Our target is a DUF86 domain-containing protein from Leptospira. The site is a helical surface together with the tail that follows the last helix, and our binder is a nanobody.

Here is the target: MKSDLDYINHIYGEILFLREEFNKINKDSFLINNVLKRAFVRSIEIIGEASNKLSDSFKKKYPDPEWRKFAATRNHLVHGYFIVDYDIVWDLVENKIPTLYLQIAEIIEKEKTLFD

And here is the starting design: QVQLVESGGGLVQPGGSLRLSCAASGFTDGNYFLNQMGWFRQAPGQGLEAVAAIGIIAGVTYYADSVKGRFTISRDNSKNTLYLQMNSLRAEDTAVYYCAARAISLRNLRGSTPYWGQGTLVTVSS

Modelled complex:
Amino acid sequence: MKSDLDYINHIYGEILFLREEFNKINKDSFLINNVLKRAFVRSIEIIGEASNKLSDSFKKKYPDPEWRKFAATRNHLVHGYFIVDYDIVWDLVENKIPTLYLQIAEIIEKEKTLFD
Amino acid sequence: QVQLVESGGGLVQPGGSLRLSCAASGFTDGNYFLNQMGWFRQAPGQGLEAVAAIGIIAGVTYYADSVKGRFTISRDNSKNTLYLQMNSLRAEDTAVYYCAARAISLRNLRGSTPYWGQGTLVTVSS
Repeated sequence: MKSDLDYINHIYGEILFLREEFNKINKDSFLINNVLKRAFVRSIEIIGEASNKLSDSFKKKYPDPEWRKFAATRNHLVHGYFIVDYDIVWDLVENKIPTLYLQIAEIIEKEKTLFD
Repeated sequence: QVQLVESGGGLVQPGGSLRLSCAASGFTDGNYFLNQMGWFRQAPGQGLEAVAAIGIIAGVTYYADSVKGRFTISRDNSKNTLYLQMNSLRAEDTAVYYCAARAISLRNLRGSTPYWGQGTLVTVSS
């Protein structure tokens, strides 16, 4: 349980970063921003790794997040050993991260209350 | 600089209603994200009692058993204001009510920090 909540907090921090930076930029500008491209990939990798490390019991308690899909994200991003598909990176942040944000926030709000 | 300011306390008869407000300021500079807000109360000579809480993002609520069905916590996202609607008030609801919040920093998501208001007095009496 402690380790699972640590992983949840790590996912949440990466989501906050992705959401803040996504709101500042459009896709065309993102695709030519070498610094932000690498930052987005790193955040998605952290989300995937933390998702993979969550216990099975925790994933059963909170089954709605696409834990397995996020854990496998690296396989979807890399085409060949050297090439990252930044269109897929952008699509994930645009279309998957908003739902994950609400799902992770709900978990945190259920697990950590003012009363604790 | 983070501040919580309560208002809406006063004298009300048993069975009456009252709405408390808590204005949150200083959370908008981008260094901190409000995670939860809530209400605590302290009756004279008694300890602090948790009354209700609400998550800022997903809206998960919690109520003490003593207030379930009578009190409703809510918030206004546009004004960053927390409310406690208190219906069917009883003498035992008499207390100083404190607004509380937790905020999370981007640097340390484990280290949420609690913030407290100054309190507003609610007296339920004939």

We number each chain sequentially, without an antibody numbering scheme. The structures and the verdicts on binding are all computed, not measured. Each variant is compared with the best design so far, which we call the reference.

## A58→V

We begin in CDR2, where A58 rests against target E106 and hydrogen-bonds through its backbone to target E109. Now, when it comes to A58→V, predicted binding stays about where it was. Valine adds contact with target A105 and E109, apparently fitting without benefit, so we keep alanine.

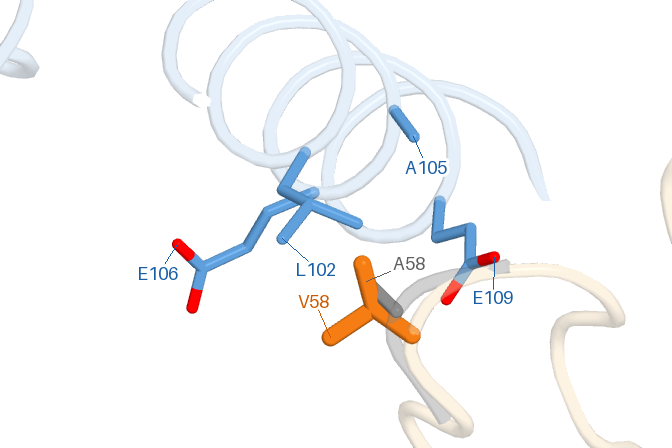
A58→V, with the old side chain gray, the new one orange, and target L102, A105, E106 and E109 blue. Throughout, dashed lines are the polar contacts of just the one model drawn; the text follows the consensus of the predictions, so the two can differ.

## G38→W/G55→R

G38 in CDR1 grazes target L114, and G55 in CDR2 grazes target E109. With G38→W/G55→R, predicted binding deteriorates sharply relative to the reference. No reliable bound arrangement emerges. Crowding is plausible, though this pair cannot tell us which substitution is responsible.

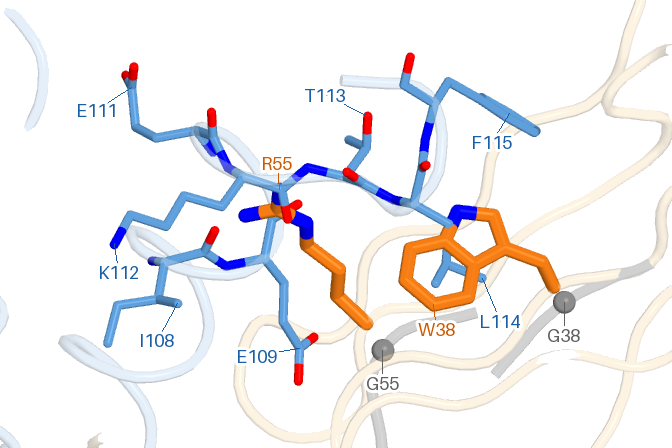
G38→W/G55→R laid onto the reference's pose, near target E109, T113 and L114.

## I57→L

I57 in CDR2 lies against target Y101 and A105, its backbone bonded to target E109. Predicted affinity after I57→L stands below that of the reference. Leucine retains those contacts, so they don't explain the decline.

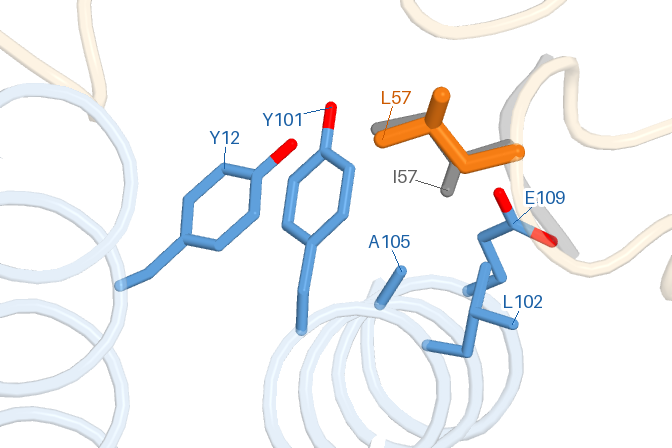
I57→L beside target Y101, A105 and E109.

## V60→I

Binder V60 touches target E109 and K110, and also bonds to that glutamate through its backbone. Modelled binding with V60→I worsens. Isoleucine keeps these interactions and reaches target E106 too, leaving the cause unclear. More contact need not mean a better fit.

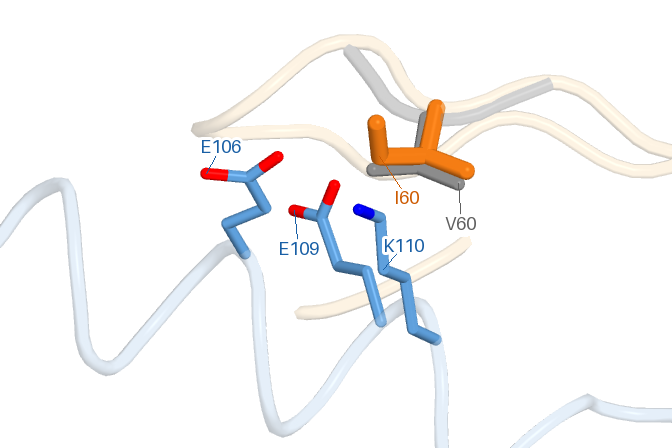
V60→I beside target E106, E109 and K110.

## I57→L/V60→T

Here we change both binder I57, on target Y101 and A105, and binder V60, on target E109 and K110. When I57→L/V60→T is introduced, predicted binding is greatly weakened, and the nanobody cannot be placed with confidence. Leucine alone costs less, suggesting that threonine's polar hydroxyl adds to the damage, at least in this combination.

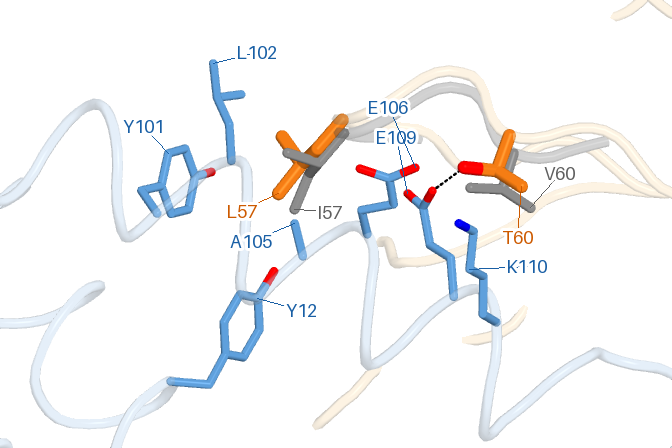
I57→L/V60→T with target Y101, A105, E109 and K110.

## G55→R

Binder G55 only brushes target E109. When it comes to G55→R alone, predicted binding gets much worse. There is no trustworthy complex to inspect, but this substitution suffices without W38. Arginine may lack room, or may distort the neighbouring CDR2 backbone that holds the glutamate.

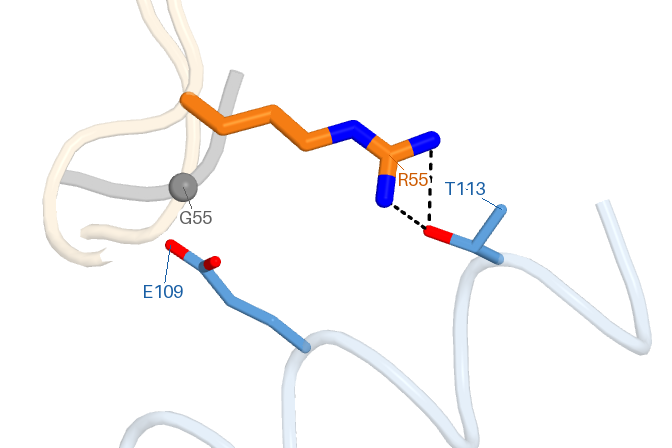
G55→R near target E109 and T113.

## A58→L

We return to binder A58, which meets target E106 and bonds to target E109. For A58→L, computed binding deteriorates severely, with no dependable pose. Since valine is tolerated, leucine's longer reach probably exceeds the available space. Our reference is still the starting design.

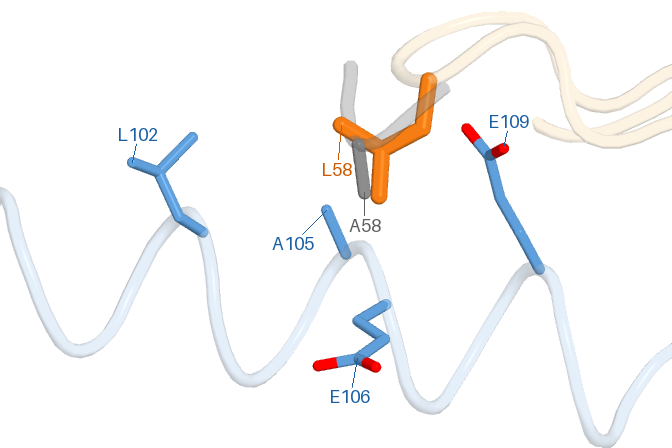
A58→L near target A105, E106 and E109.

## R102→L

Over in CDR3, R102 makes only glancing contact with target T113. Expected affinity after R102→L stands above that of the reference, and we carry it forward.

Leucine nestles against target K112, T113 and L114, and the nanobody shifts. Binder N35 gains a hydrogen bond to the target's K112 backbone, and binder Q36 one to target T113, while some contacts, including binder F33 with target L16, disappear. A nonpolar side chain likely suits these tail residues better than a positive charge beside lysine.

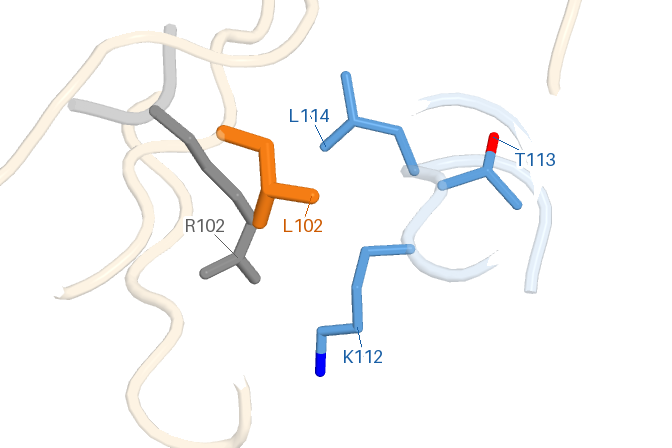
R102→L with target K112, T113 and L114.

## G30→P/P114→I

G30 in CDR1 has no consistent target partner, while P114 in CDR3 skims target L114. Predicted binding with G30→P/P114→I improves, and both join the reference. Binder I114 presses against target L114, P30 still has no stable contact, and binder Q36 gains a bond to the target's E109 backbone. Hydrophobic burial could explain this, but so could loop stiffening by proline; we cannot separate them.

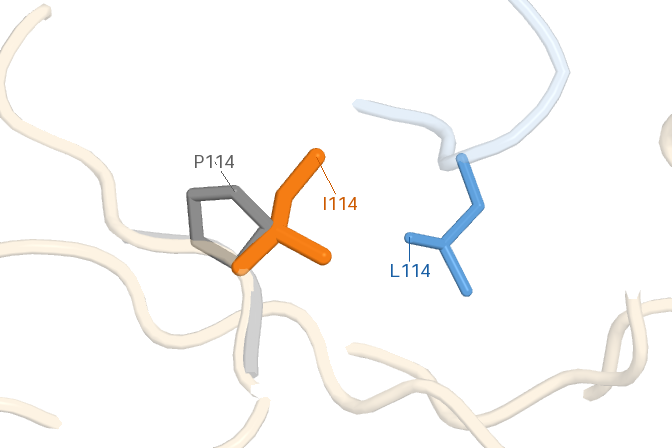
P114→I beside target L114.

## I104→L

I104 in CDR3 leans on target K112. When I104→L is introduced, modelled binding is improved, making this our reference. Leucine touches the same lysine, while hydrogen bonds from binder Q36 to target E109 and binder L109 to target K112 are lost. The contacts don't account for the gain.

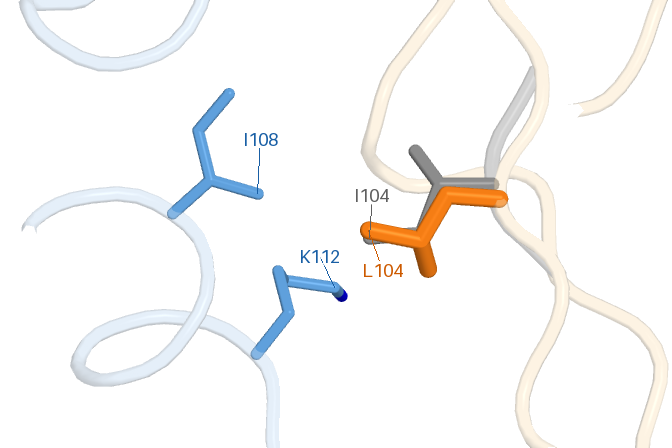
I104→L beside target I108 and K112.

## Y62→F/L104→V

Binder Y62 lies on target T113 and F115 and bonds to the target's E109 backbone; binder L104 meets target K112. Now, with Y62→F/L104→V, predicted binding stays roughly where it was, and we keep neither. Both retain their packing partners, but phenylalanine lacks the hydroxyl for the hydrogen bond. New contacts elsewhere, including binder L109 with target I8 and K112, may compensate.

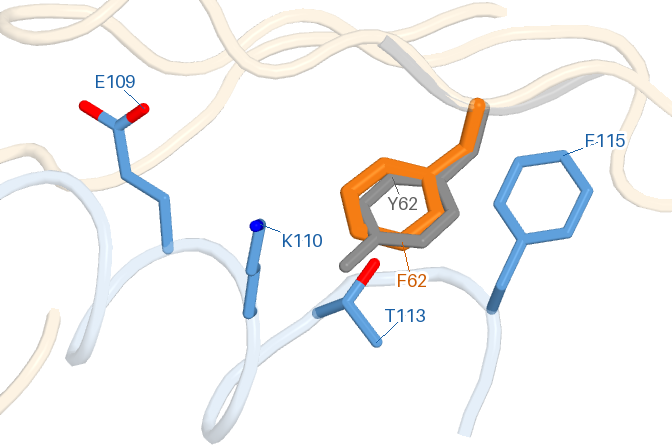
Y62→F with target E109, T113 and F115.

## L102→I

In the reference, binder L102 sits against target T113 and L114. For L102→I, computed binding persists essentially unchanged, so leucine stays. Isoleucine keeps only the L114 contact, and hydrogen bonds rearrange elsewhere. Either aliphatic shape seems acceptable here.

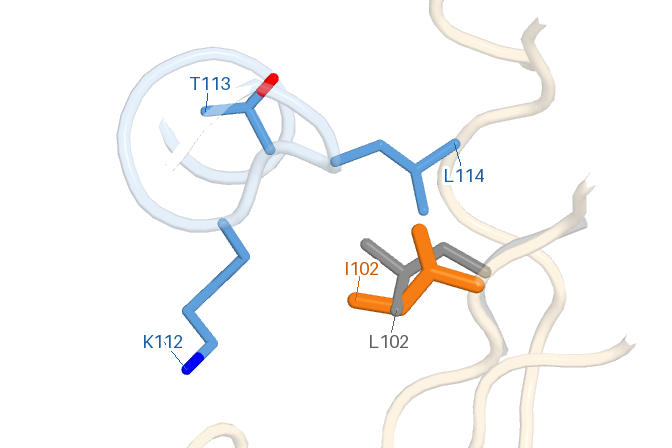
L102→I near target K112, T113 and L114.

## F33→M/L104→W

Binder F33 now rests on target Y12, and binder L104 on target K112. Predicted affinity after F33→M/L104→W stands far below that of the reference. Methionine meets target L16 instead, and tryptophan stays on the lysine. Binder N35 loses target E109 and K112, and binder L106 loses target Y12. Tryptophan's bulk, the missing phenyl ring, or both may be responsible.

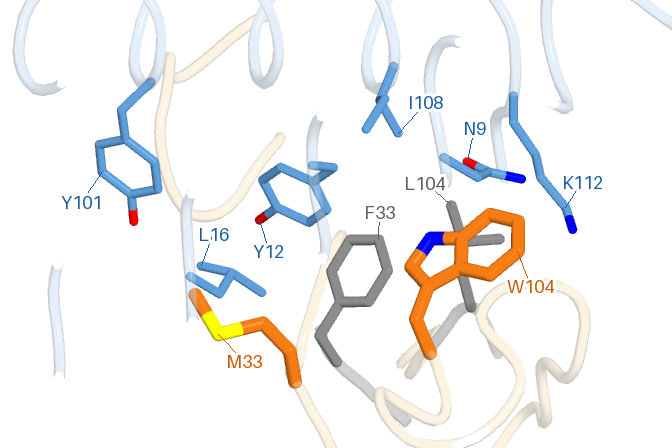
F33→M/L104→W with target Y12, L16 and K112.

## G38→R/Y62→S

Binder G38 scarcely reaches target L114, whereas binder Y62 engages target E109, T113 and F115. Modelled binding with G38→R/Y62→S worsens. Arginine bonds to the target's T113 backbone and lies against target L114, but serine gives up tyrosine's contacts, and binder N35 and Q36 lose their respective bonds to target K112 and T113. Losing the ring or accommodating arginine may outweigh the new interactions.

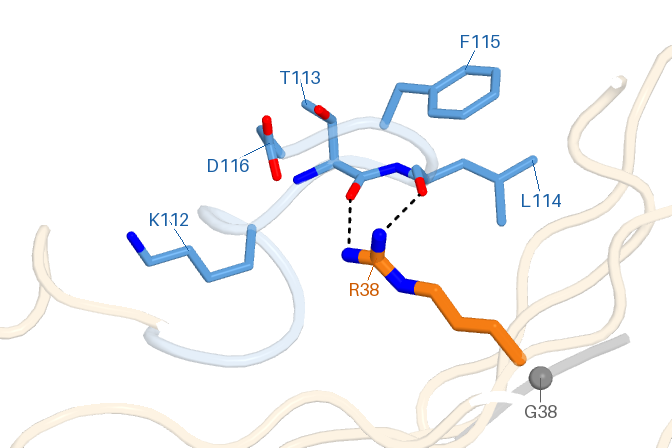
G38→R near target T113, L114 and F115.

## I57→V

Back in CDR2, I57 still touches target Y101 and A105 and bonds to target E109. When I57→V is introduced, predicted binding is left essentially unchanged, and isoleucine stays. Valine preserves those interactions. Like isoleucine, and unlike leucine, it branches at the beta carbon, which may be what this position prefers.

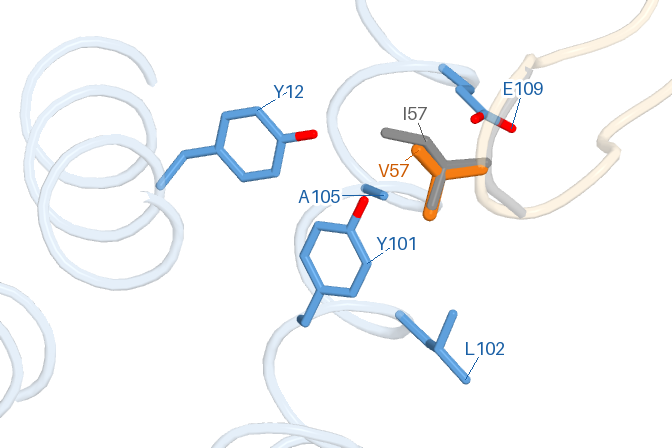
I57→V beside target Y101, A105 and E109.

## Q36→Y

Q36 in CDR1 fits against target T113 and L114, hydrogen-bonding to the threonine and to the leucine's backbone. When it comes to Q36→Y, predicted binding gets much worse. Tyrosine still touches both but bonds to the target's E109 backbone instead, while binder Y62 loses its bond there. The ring probably cannot reproduce the bonding geometry of glutamine's amide.

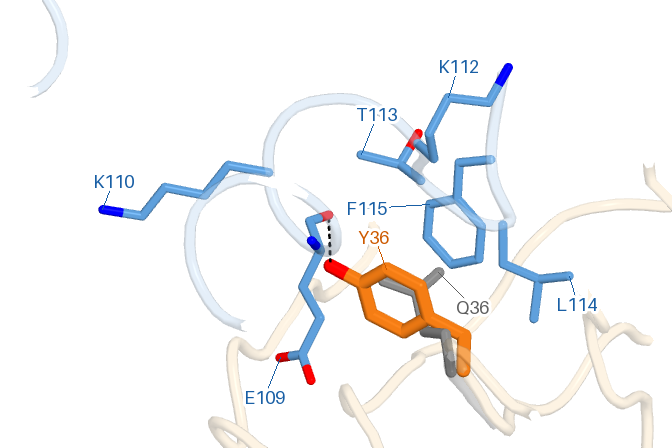
Q36→Y with target E109, T113 and L114.

## The resulting design

The best design carries G30→P/R102→L/I104→L/P114→I. It is predicted to bind far better than the start, through a confidently modelled interface.

Its sequence is: QVQLVESGGGLVQPGGSLRLSCAASGFTDPNYFLNQMGWFRQAPGQGLEAVAAIGIIAGVTYYADSVKGRFTISRDNSKNTLYLQMNSLRAEDTAVYYCAALALSLRNLRGSTIYWGQGTLVTVSS

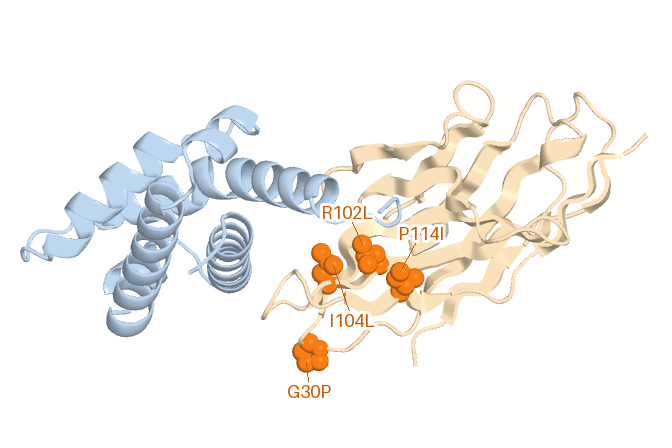
The final complex, with the target pale blue, the binder pale orange, and side chains that differ from the start as orange spheres.

So what does this target want? The predictions favor a CDR2 backbone, from binder residues 56 to 60, that hydrogen-bonds to target E109. They prefer glycine at binder position 55, isoleucine or valine at 57, alanine or valine at 58, and valine at 60.

Along the target's tail, they favor nonpolar packing beside well-placed amides. On the binder, that means N35 and Q36, leucine or isoleucine at 102, leucine at 104, and probably an aromatic ring at 62. Binder I114 is supported only together with P30. CDR3 also reaches the target's first helix, with binder R110 forming a salt bridge to target D6, though no variant tests this.

The predictions argue against long or bulky side chains at binder positions 55 and 58, leucine at 57, isoleucine at 60, and tyrosine at 36. Large residues at 38 and 104 are suspect too, although that evidence comes only from paired substitutions.